# Fitting a helical minibinder to a DUF1795 protein

This site on a DUF1795 domain-containing protein from Chloroflexota mixes hydrophobic side chains with serines, histidines and charged groups, spread over strands, helices and loops. A binder has to cover the oily surface without stranding polar groups away from water. Here that task falls to a 63-residue minibinder with two helices. All structures and binding effects below come from a prediction model, not from experiments.

Target sequence: MARQGTPAFTGLVLHRDKKWRFKFWYPDGWHRFDLAPGHEGVLYAPEPGDYSTSFSVEAKDIGVKTQESDLDALKEGFLEGLKSLDGLQIEWQDAWVAGALIGLEAKYTFREGEATRKRWVRLLYEGSRQFHVVAQGSSPEEYDYWLPMLNEMMMTLQID

Starting binder: DQIELIRQFLKAQIASFKALIALIRKRAGNGEFSPKQFKKILRRLLIFQKKYKKLDRMARRRA

Computed backbone of the complex, before any changes:
Amino acid sequence: MARQGTPAFTGLVLHRDKKWRFKFWYPDGWHRFDLAPGHEGVLYAPEPGDYSTSFSVEAKDIGVKTQESDLDALKEGFLEGLKSLDGLQIEWQDAWVAGALIGLEAKYTFREGEATRKRWVRLLYEGSRQFHVVAQGSSPEEYDYWLPMLNEMMMTLQID
Amino acid sequence: DQIELIRQFLKAQIASFKALIALIRKRAGNGEFSPKQFKKILRRLLIFQKKYKKLDRMARRRA
Repeated sequence: MARQGTPAFTGLVLHRDKKWRFKFWYPDGWHRFDLAPGHEGVLYAPEPGDYSTSFSVEAKDIGVKTQESDLDALKEGFLEGLKSLDGLQIEWQDAWVAGALIGLEAKYTFREGEATRKRWVRLLYEGSRQFHVVAQGSSPEEYDYWLPMLNEMMMTLQID
Repeated sequence: DQIELIRQFLKAQIASFKALIALIRKRAGNGEFSPKQFKKILRRLLIFQKKYKKLDRMARRRA
């Protein structure tokens, strides 16, 4: 069943990670989950029974200090990795540098069983820290429904 | 419910691992690592690979 209208505004709450030094604002009432064992970060979902619609940030130390000249290699590997997704359709992609931050970014759809998922991904590098940011809808329709809130979380994400 | 979270996470992670592999391969090819640095990097990559393999096994067994 397709949703009607837009999700109700419920206010924004700050998520701050002191260890990995990132923050973003998420909608009040979204449910917080830890990531898979051995992975540090957080996942927020508007509905606790459907993790396929969610916003997540994973942080890790990759053991190599990144620099601007790494952009092309990182982009090549990122795009190669996306090709493992069934039925991948890239809507757009970008790779950029902003000060000390390197960003790889894509919006795409892919098949998961009989479902079509829509995802907006950013891989962000600052020094030896990697942040893997995923905004996903369980379907393109769910993505569009939640997009104002997914966009708010993505656009308020700050890395110190 | 945990199985679906693992599957979602696994599917998102391959691109980040491939990006890291590509970076390391390029810098190693350019001679940018001492043998000691390269050994540490390889150990870290093995740890990441083991984590991905563990997630894959959990997702397949719980399917």

Each design is built on and compared with the reference, the best design so far. Changes are always to the binder, and they carry forward only when a design becomes the reference.

## K11D + A12G

In the binder's first helix, K11 lies against target L85 and forms a salt bridge with E112, while A12 has a backbone hydrogen bond to target H132. Changing both is predicted to be harmful. D11 keeps the L85 contact but brings a negative charge near E112, and G12 only grazes the target. Repulsion may contribute, though the two effects are not separated.

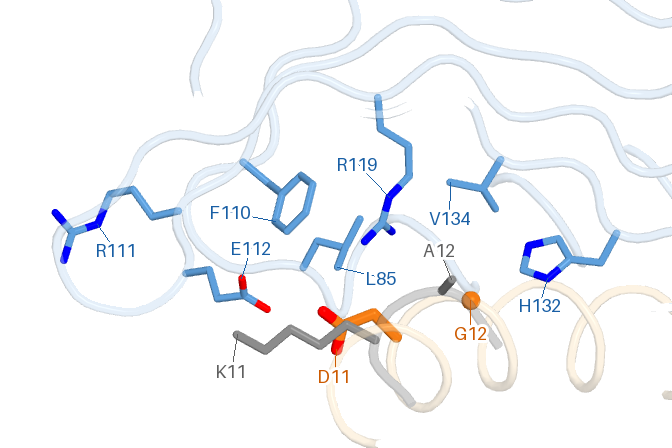
K11D + A12G near target L85, E112, R119 and H132, with old side chains gray, new ones orange and target residues blue. Only one of the repeated predictions is pictured each time, with dashes for its possible hydrogen bonds; a bond that most other predictions lack is treated as absent in the text.

## L23I + R44Y

Binder L23 rests on target D70 and L74. R44, in the second helix, touches target I62 and G63 and hydrogen-bonds to the D61 backbone. Predicted affinity is far lower with this pair. The binder cannot be placed reliably, so there are no new contacts to explain the loss.

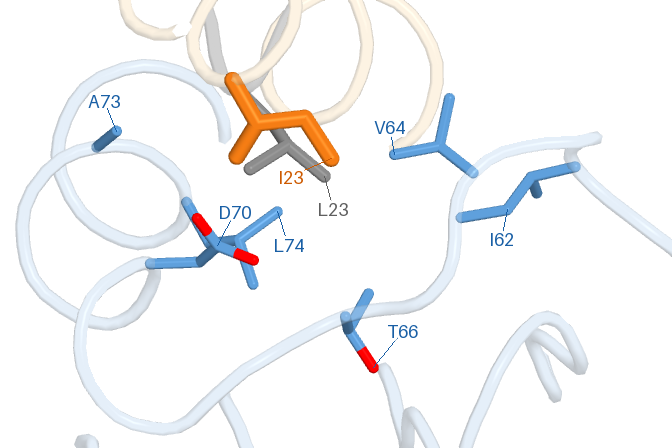
L23I among target V64, D70, A73 and L74.

## F9Q + A12G + K18A

Binder F9 touches target L35, H39 and E58, A12 bonds through the backbone to target H132, and K18 lies over target G77 and G81. Predicted binding is improved, and this design becomes the reference.

Q9 stays against L35 and hydrogen-bonds to the target A36 backbone, G12 makes little contact, and A18 still meets G77. Glutamine may suit this partly polar spot better than a bulky ring, but the gain belongs to the set.

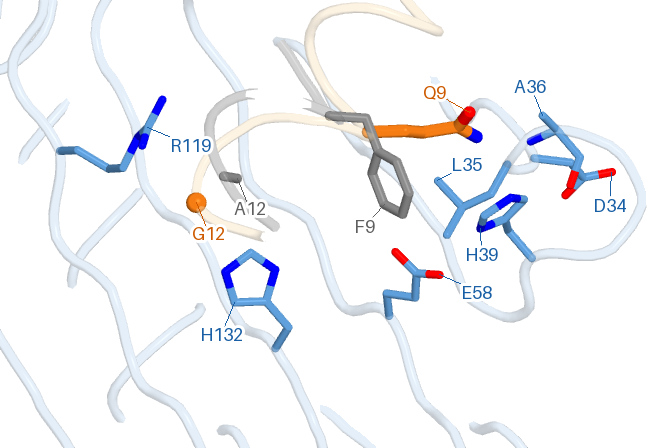
F9Q + A12G beside target L35, A36, H39, E58 and H132.

## E4D + K11D + R44Q

Binder E4 touches target Y51 and hydrogen-bonds to S52. K11 now bonds to target S54 and lies against R119 and V134, while R44 holds the target D61 backbone. Predicted affinity decreases. D11 forms a salt bridge with R119, but D4 sits near the target's acidic D50 and E112, and Q44 loses the backbone bond. Those costs plausibly outweigh the new bridge.

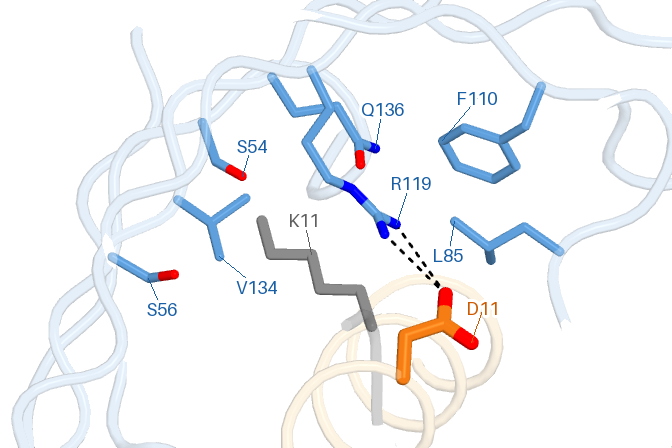
K11D with target S54, L85, R119 and V134.

## Q8R + F48Y

Binder Q8 touches target L43 and Y51 and bonds to S52 and Q136, while F48 covers target K60 and I62. Predicted binding is essentially unchanged, so the reference stays. R8 makes hydrogen bonds to target S54 and S56, among others, and Y48 reaches the target D61 backbone. The charge of R8 near target R119 may offset these gains.

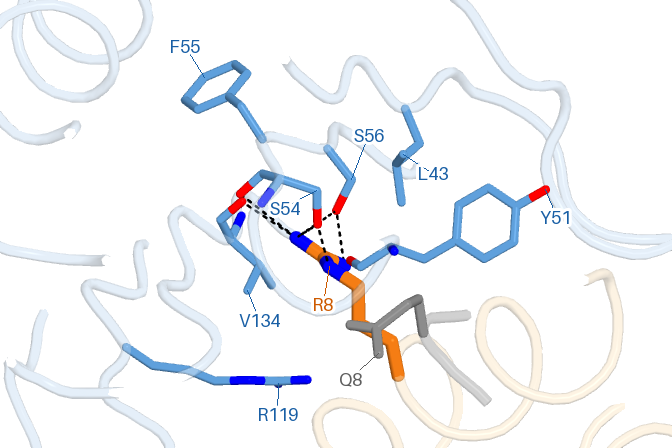
Q8R among target Y51, S54, S56 and R119.

## Q9L + K26R

Binder Q9 meets target L35 and A36, and K26 touches target A73 and bonds to the S69 backbone. The pair is predicted to be harmless but brings no clear gain and is not kept. L9 retains L35 without the bond to A36, and R26 forms a salt bridge with target E76. Either the effects cancel or neither matters much in this reference.

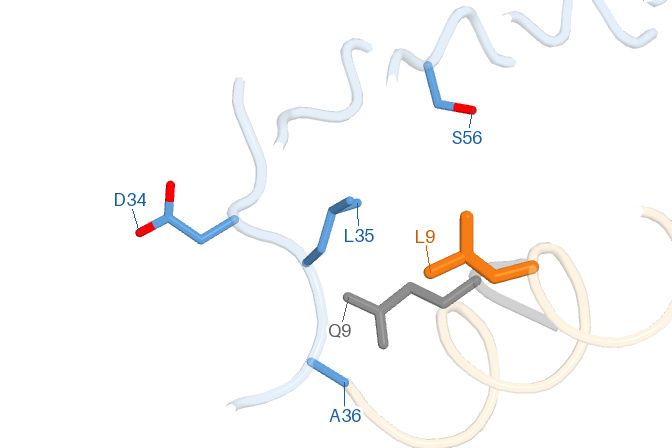
Q9L near target L35, A36 and S56.

## L23M + R27N

Binder L23 sits against target D70 and L74. A turn away, R27 forms a salt bridge with that D70, touches target Q67 and bonds to the K65 backbone. Predicted affinity decreases sharply. M23 keeps the leucine's partners, whereas N27 is left with a hydrogen bond to D70. Losing arginine's reach and charge is the likelier cause.

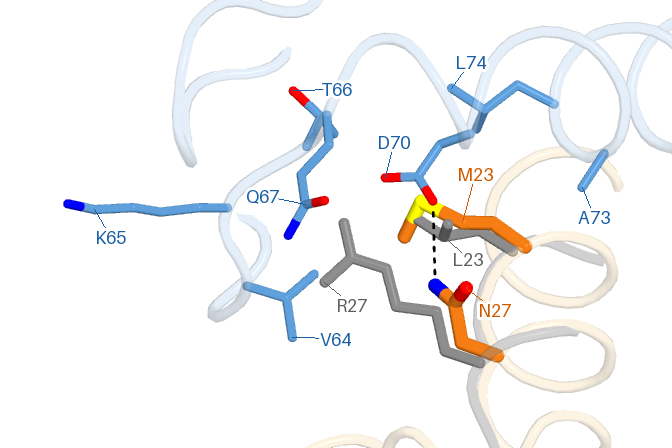
L23M + R27N facing target K65, Q67, D70 and L74.

## E4S + K51A

Binder E4 engages target Y51 and S52, and K51 hydrogen-bonds to the backbone of target G38. With both shortened, predicted binding is reduced. S4 hardly reaches its neighbors, and A51 has a backbone bond to target H39 instead of the G38 contact. Binder L5 also loses target F33 and L43, suggesting that this end of the interface loosens.

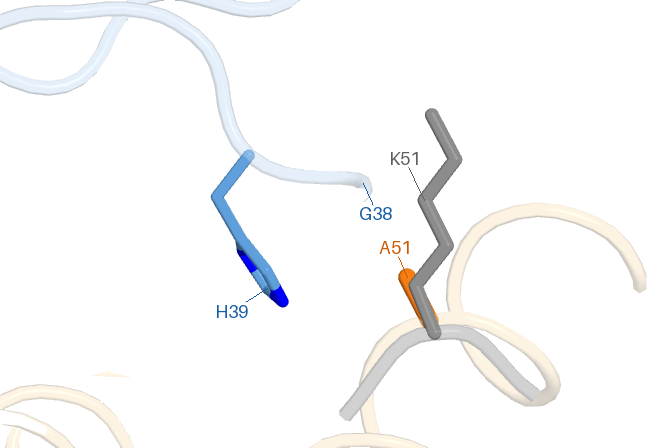
K51A beside target G38 and H39.

## E32K + K51M

E32, in the binder's loop, only brushes target Q67, while K51 bonds to the target G38 backbone. This design has lower predicted affinity. K32 finds no lasting partner, and M51 leans on target H39. Like alanine, methionine has no side-chain hydrogen bond donor, which may matter here, although the loop's charge reversal could also contribute.

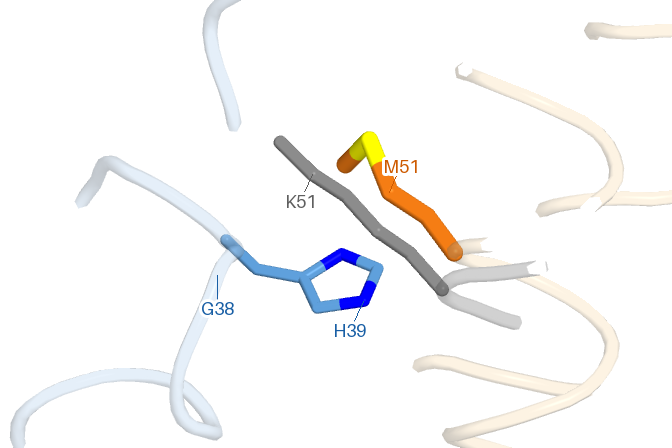
K51M beside target G38 and H39.

## L5I + L23M

Binder L5 occupies a hydrophobic patch formed by target F33, L43 and Y51, and L23 contacts target D70 and L74. Predicted affinity increases, and both changes enter the reference.

Each keeps its partners, with I5 adding target L35 and M23 adding target V64. Fuller hydrophobic coverage is a reasonable explanation. The presence of M23 here also points toward R27N as the main problem in the earlier pairing.

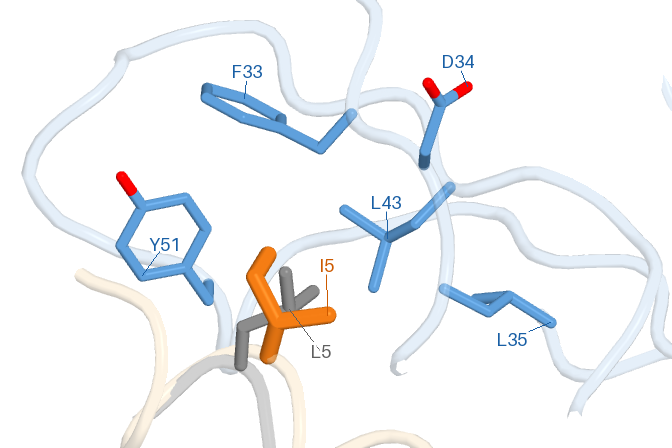
L5I among target F33, L35, L43 and Y51.

## Q8I + K11D

In this reference, binder Q8 touches target L43 and Y51 and bonds to S52, while K11 lies against the positively charged target R119. The changes are predicted to be helpful and carry forward.

I8 settles against target V134 and Q136, and D11 touches target L85 and forms a salt bridge with R119. Hydrophobic contact beside a matched charge pair probably helps. K11D also appears in two designs with reduced predicted binding, so its value may depend on its neighbors or be masked by accompanying changes.

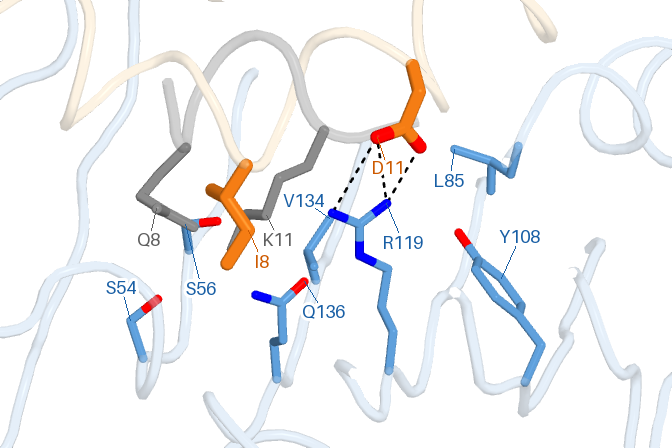
Q8I + K11D with target L85, R119, V134 and Q136.

## D1S + L20F

Binder D1 skims target Y51, and L20 nestles among target I62, L74 and Y125. Predicted affinity stays about level, and neither change is kept. S1 remains peripheral, while F20 keeps I62 and exchanges the other partners for target V64. The larger ring seems to shift contact without improving it.

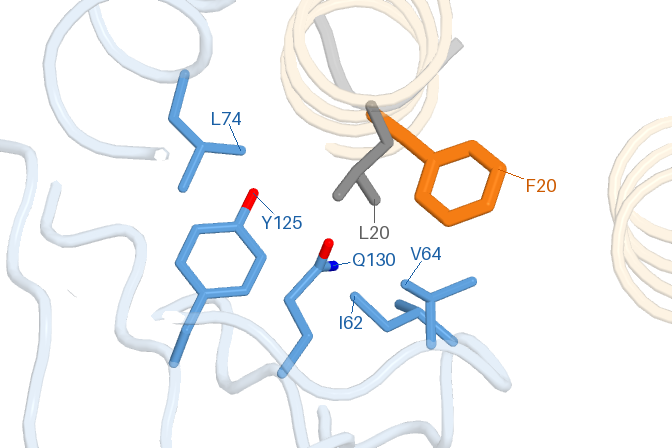
L20F among target I62, V64, L74 and Y125.

## I6Y + K26S

Binder I6 lies along target L35, A36 and H39, whereas K26 now has no consistent partner. Together these changes are predicted to be harmful. Y6 retains only A36, S26 scarcely reaches target A73, and binder Q2 loses target A36 and P37. Tyrosine may fit this target loop less well than compact isoleucine.

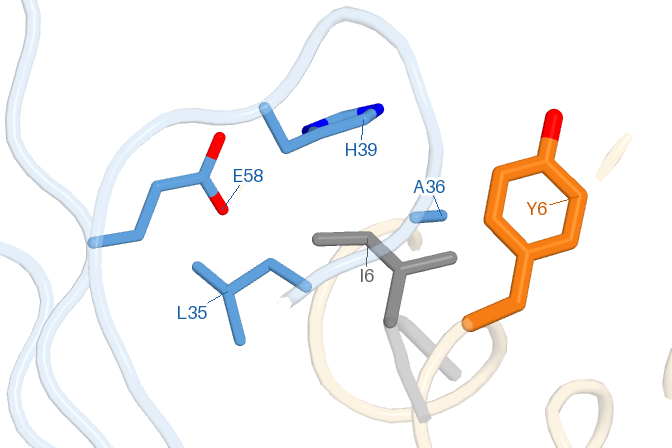
I6Y next to target L35, A36 and H39.

## D11V + F48K

Binder D11 touches target L85 and pairs with R119, and F48 rests against target K60. Predicted binding is greatly reduced. V11 contacts target L85, F110 and R119 but cannot form a salt bridge, and K48 has no stable contact. Both the missing bridge and repulsion between K48 and K60 are plausible causes.

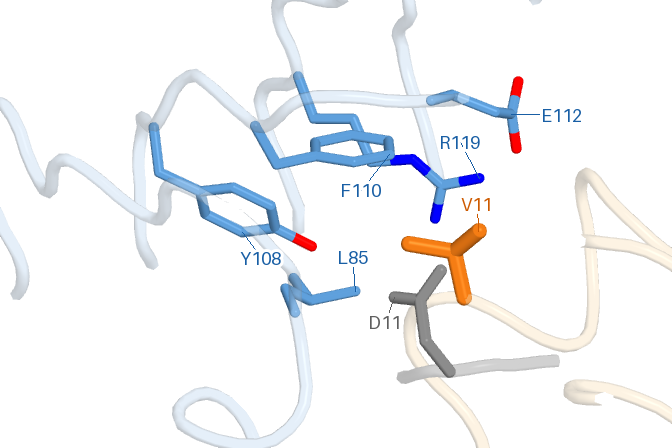
D11V near target L85, F110 and R119.

## Q9E + R27D

Binder Q9 now hydrogen-bonds to target S56 and H132, and R27 still engages target K65, Q67 and D70. The result is much lower predicted affinity. No dependable bound arrangement emerges, so any explanation rests on chemistry: D27 would face the like charge of D70, and E9 would bring an acid near target E58.

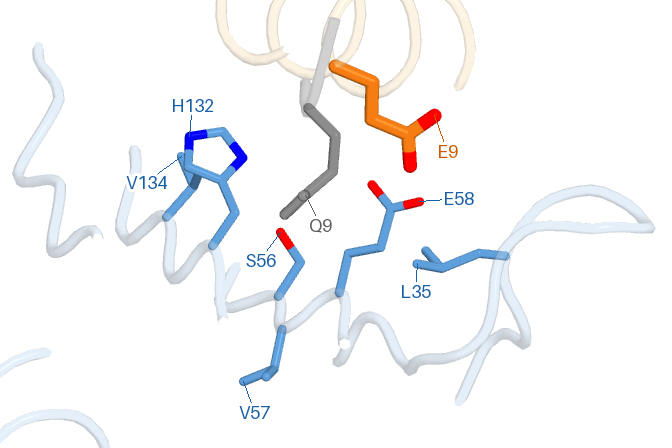
Q9E laid onto the reference's pose, near target S56, E58 and H132.

## Q9A + S16I

Binder Q9 bonds to target S56 and H132, while S16 touches target L123 and bonds to Q130. This combination is predicted to be very harmful. A9 has only a backbone bond to H132, and I16 keeps L123 without the Q130 bond. Removing polar partners from the target's strands probably costs more than the earlier Q9L change, made when Q9 faced a loop, though crowding by I16 is also possible.

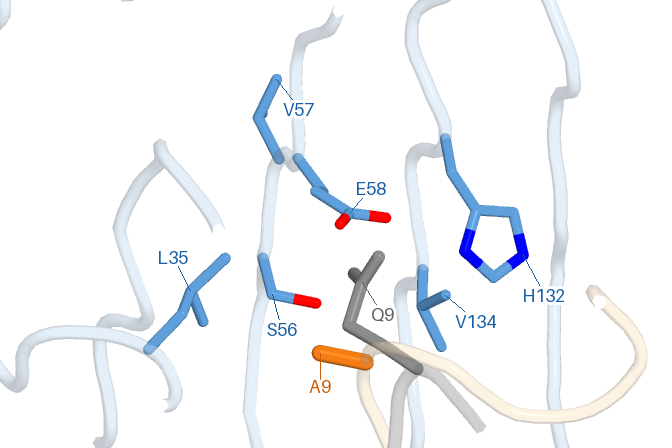
Q9A near target S56, E58 and H132.

## D11L + E32S + R44I

Binder D11 pairs with target R119, E32 now hydrogen-bonds to target Q67, and R44 bonds to the target D61 backbone. Predicted affinity decreases steeply. L11 touches target L85, F110 and E112, S32 disengages, and I44 remains against target I62 and G63. All of those polar links disappear, and hydrophobic contact apparently cannot replace them.

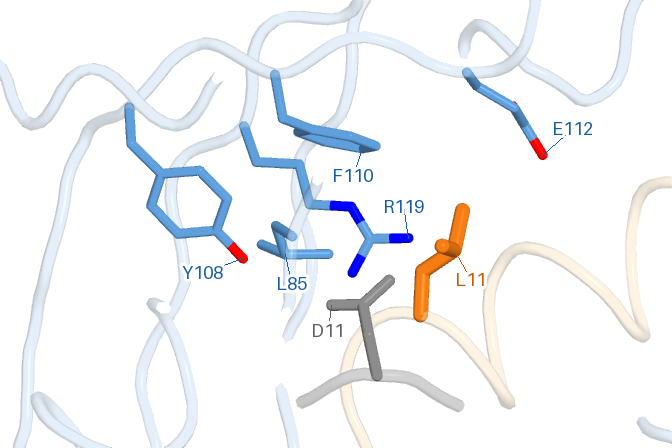
D11L among target L85, F110, E112 and R119.

## The resulting binder

The best design is the reference established by Q8I + K11D. It carries L5I + Q8I + F9Q + K11D + A12G + K18A + L23M, its predicted affinity is far higher than the starting binder's, and its interface is modelled with confidence.

Final binder: DQIEIIRIQLDGQIASFAALIAMIRKRAGNGEFSPKQFKKILRRLLIFQKKYKKLDRMARRRA

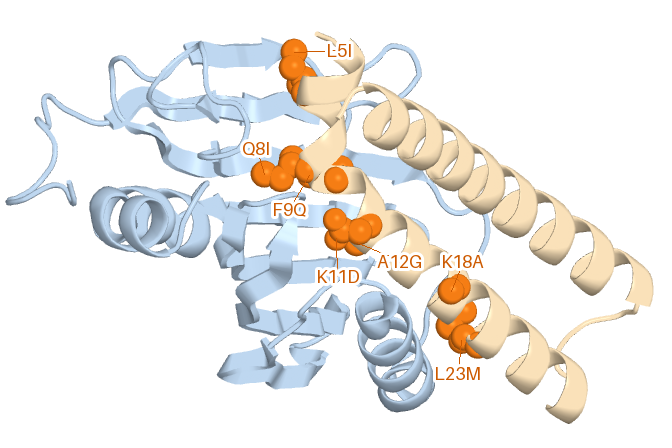
The final complex, with the target pale blue, the binder pale orange and side chains that differ from the start as orange spheres.

## What this target wants from a binder

The predictions favor a first helix that combines fitted hydrophobic side chains with specific polar partners. Isoleucines at binder positions 5, 6 and 8 cover the target around F33, L35 and V134, while L20 and M23 meet target L74. Between these patches, Q9 and S16 supply neutral hydrogen-bonding groups to the target's strands, and small residues are accommodated at 12 and 18.

The favored charges are aspartate at binder position 11, alongside I8 and facing target R119, and arginines at 27 and 44, reaching target D70 and the D61 backbone respectively. An aromatic residue at binder position 48 maintains contact with target K60.

The predictions disfavor designs that replace either arginine, trade D11 for a hydrophobic residue, shorten E4, or put tyrosine at 6 or lysine at 48. Acids crowded against target D50, D70 or E112 also look risky. Because every change is made in company, these preferences are inferences from combinations, best supported where several designs agree.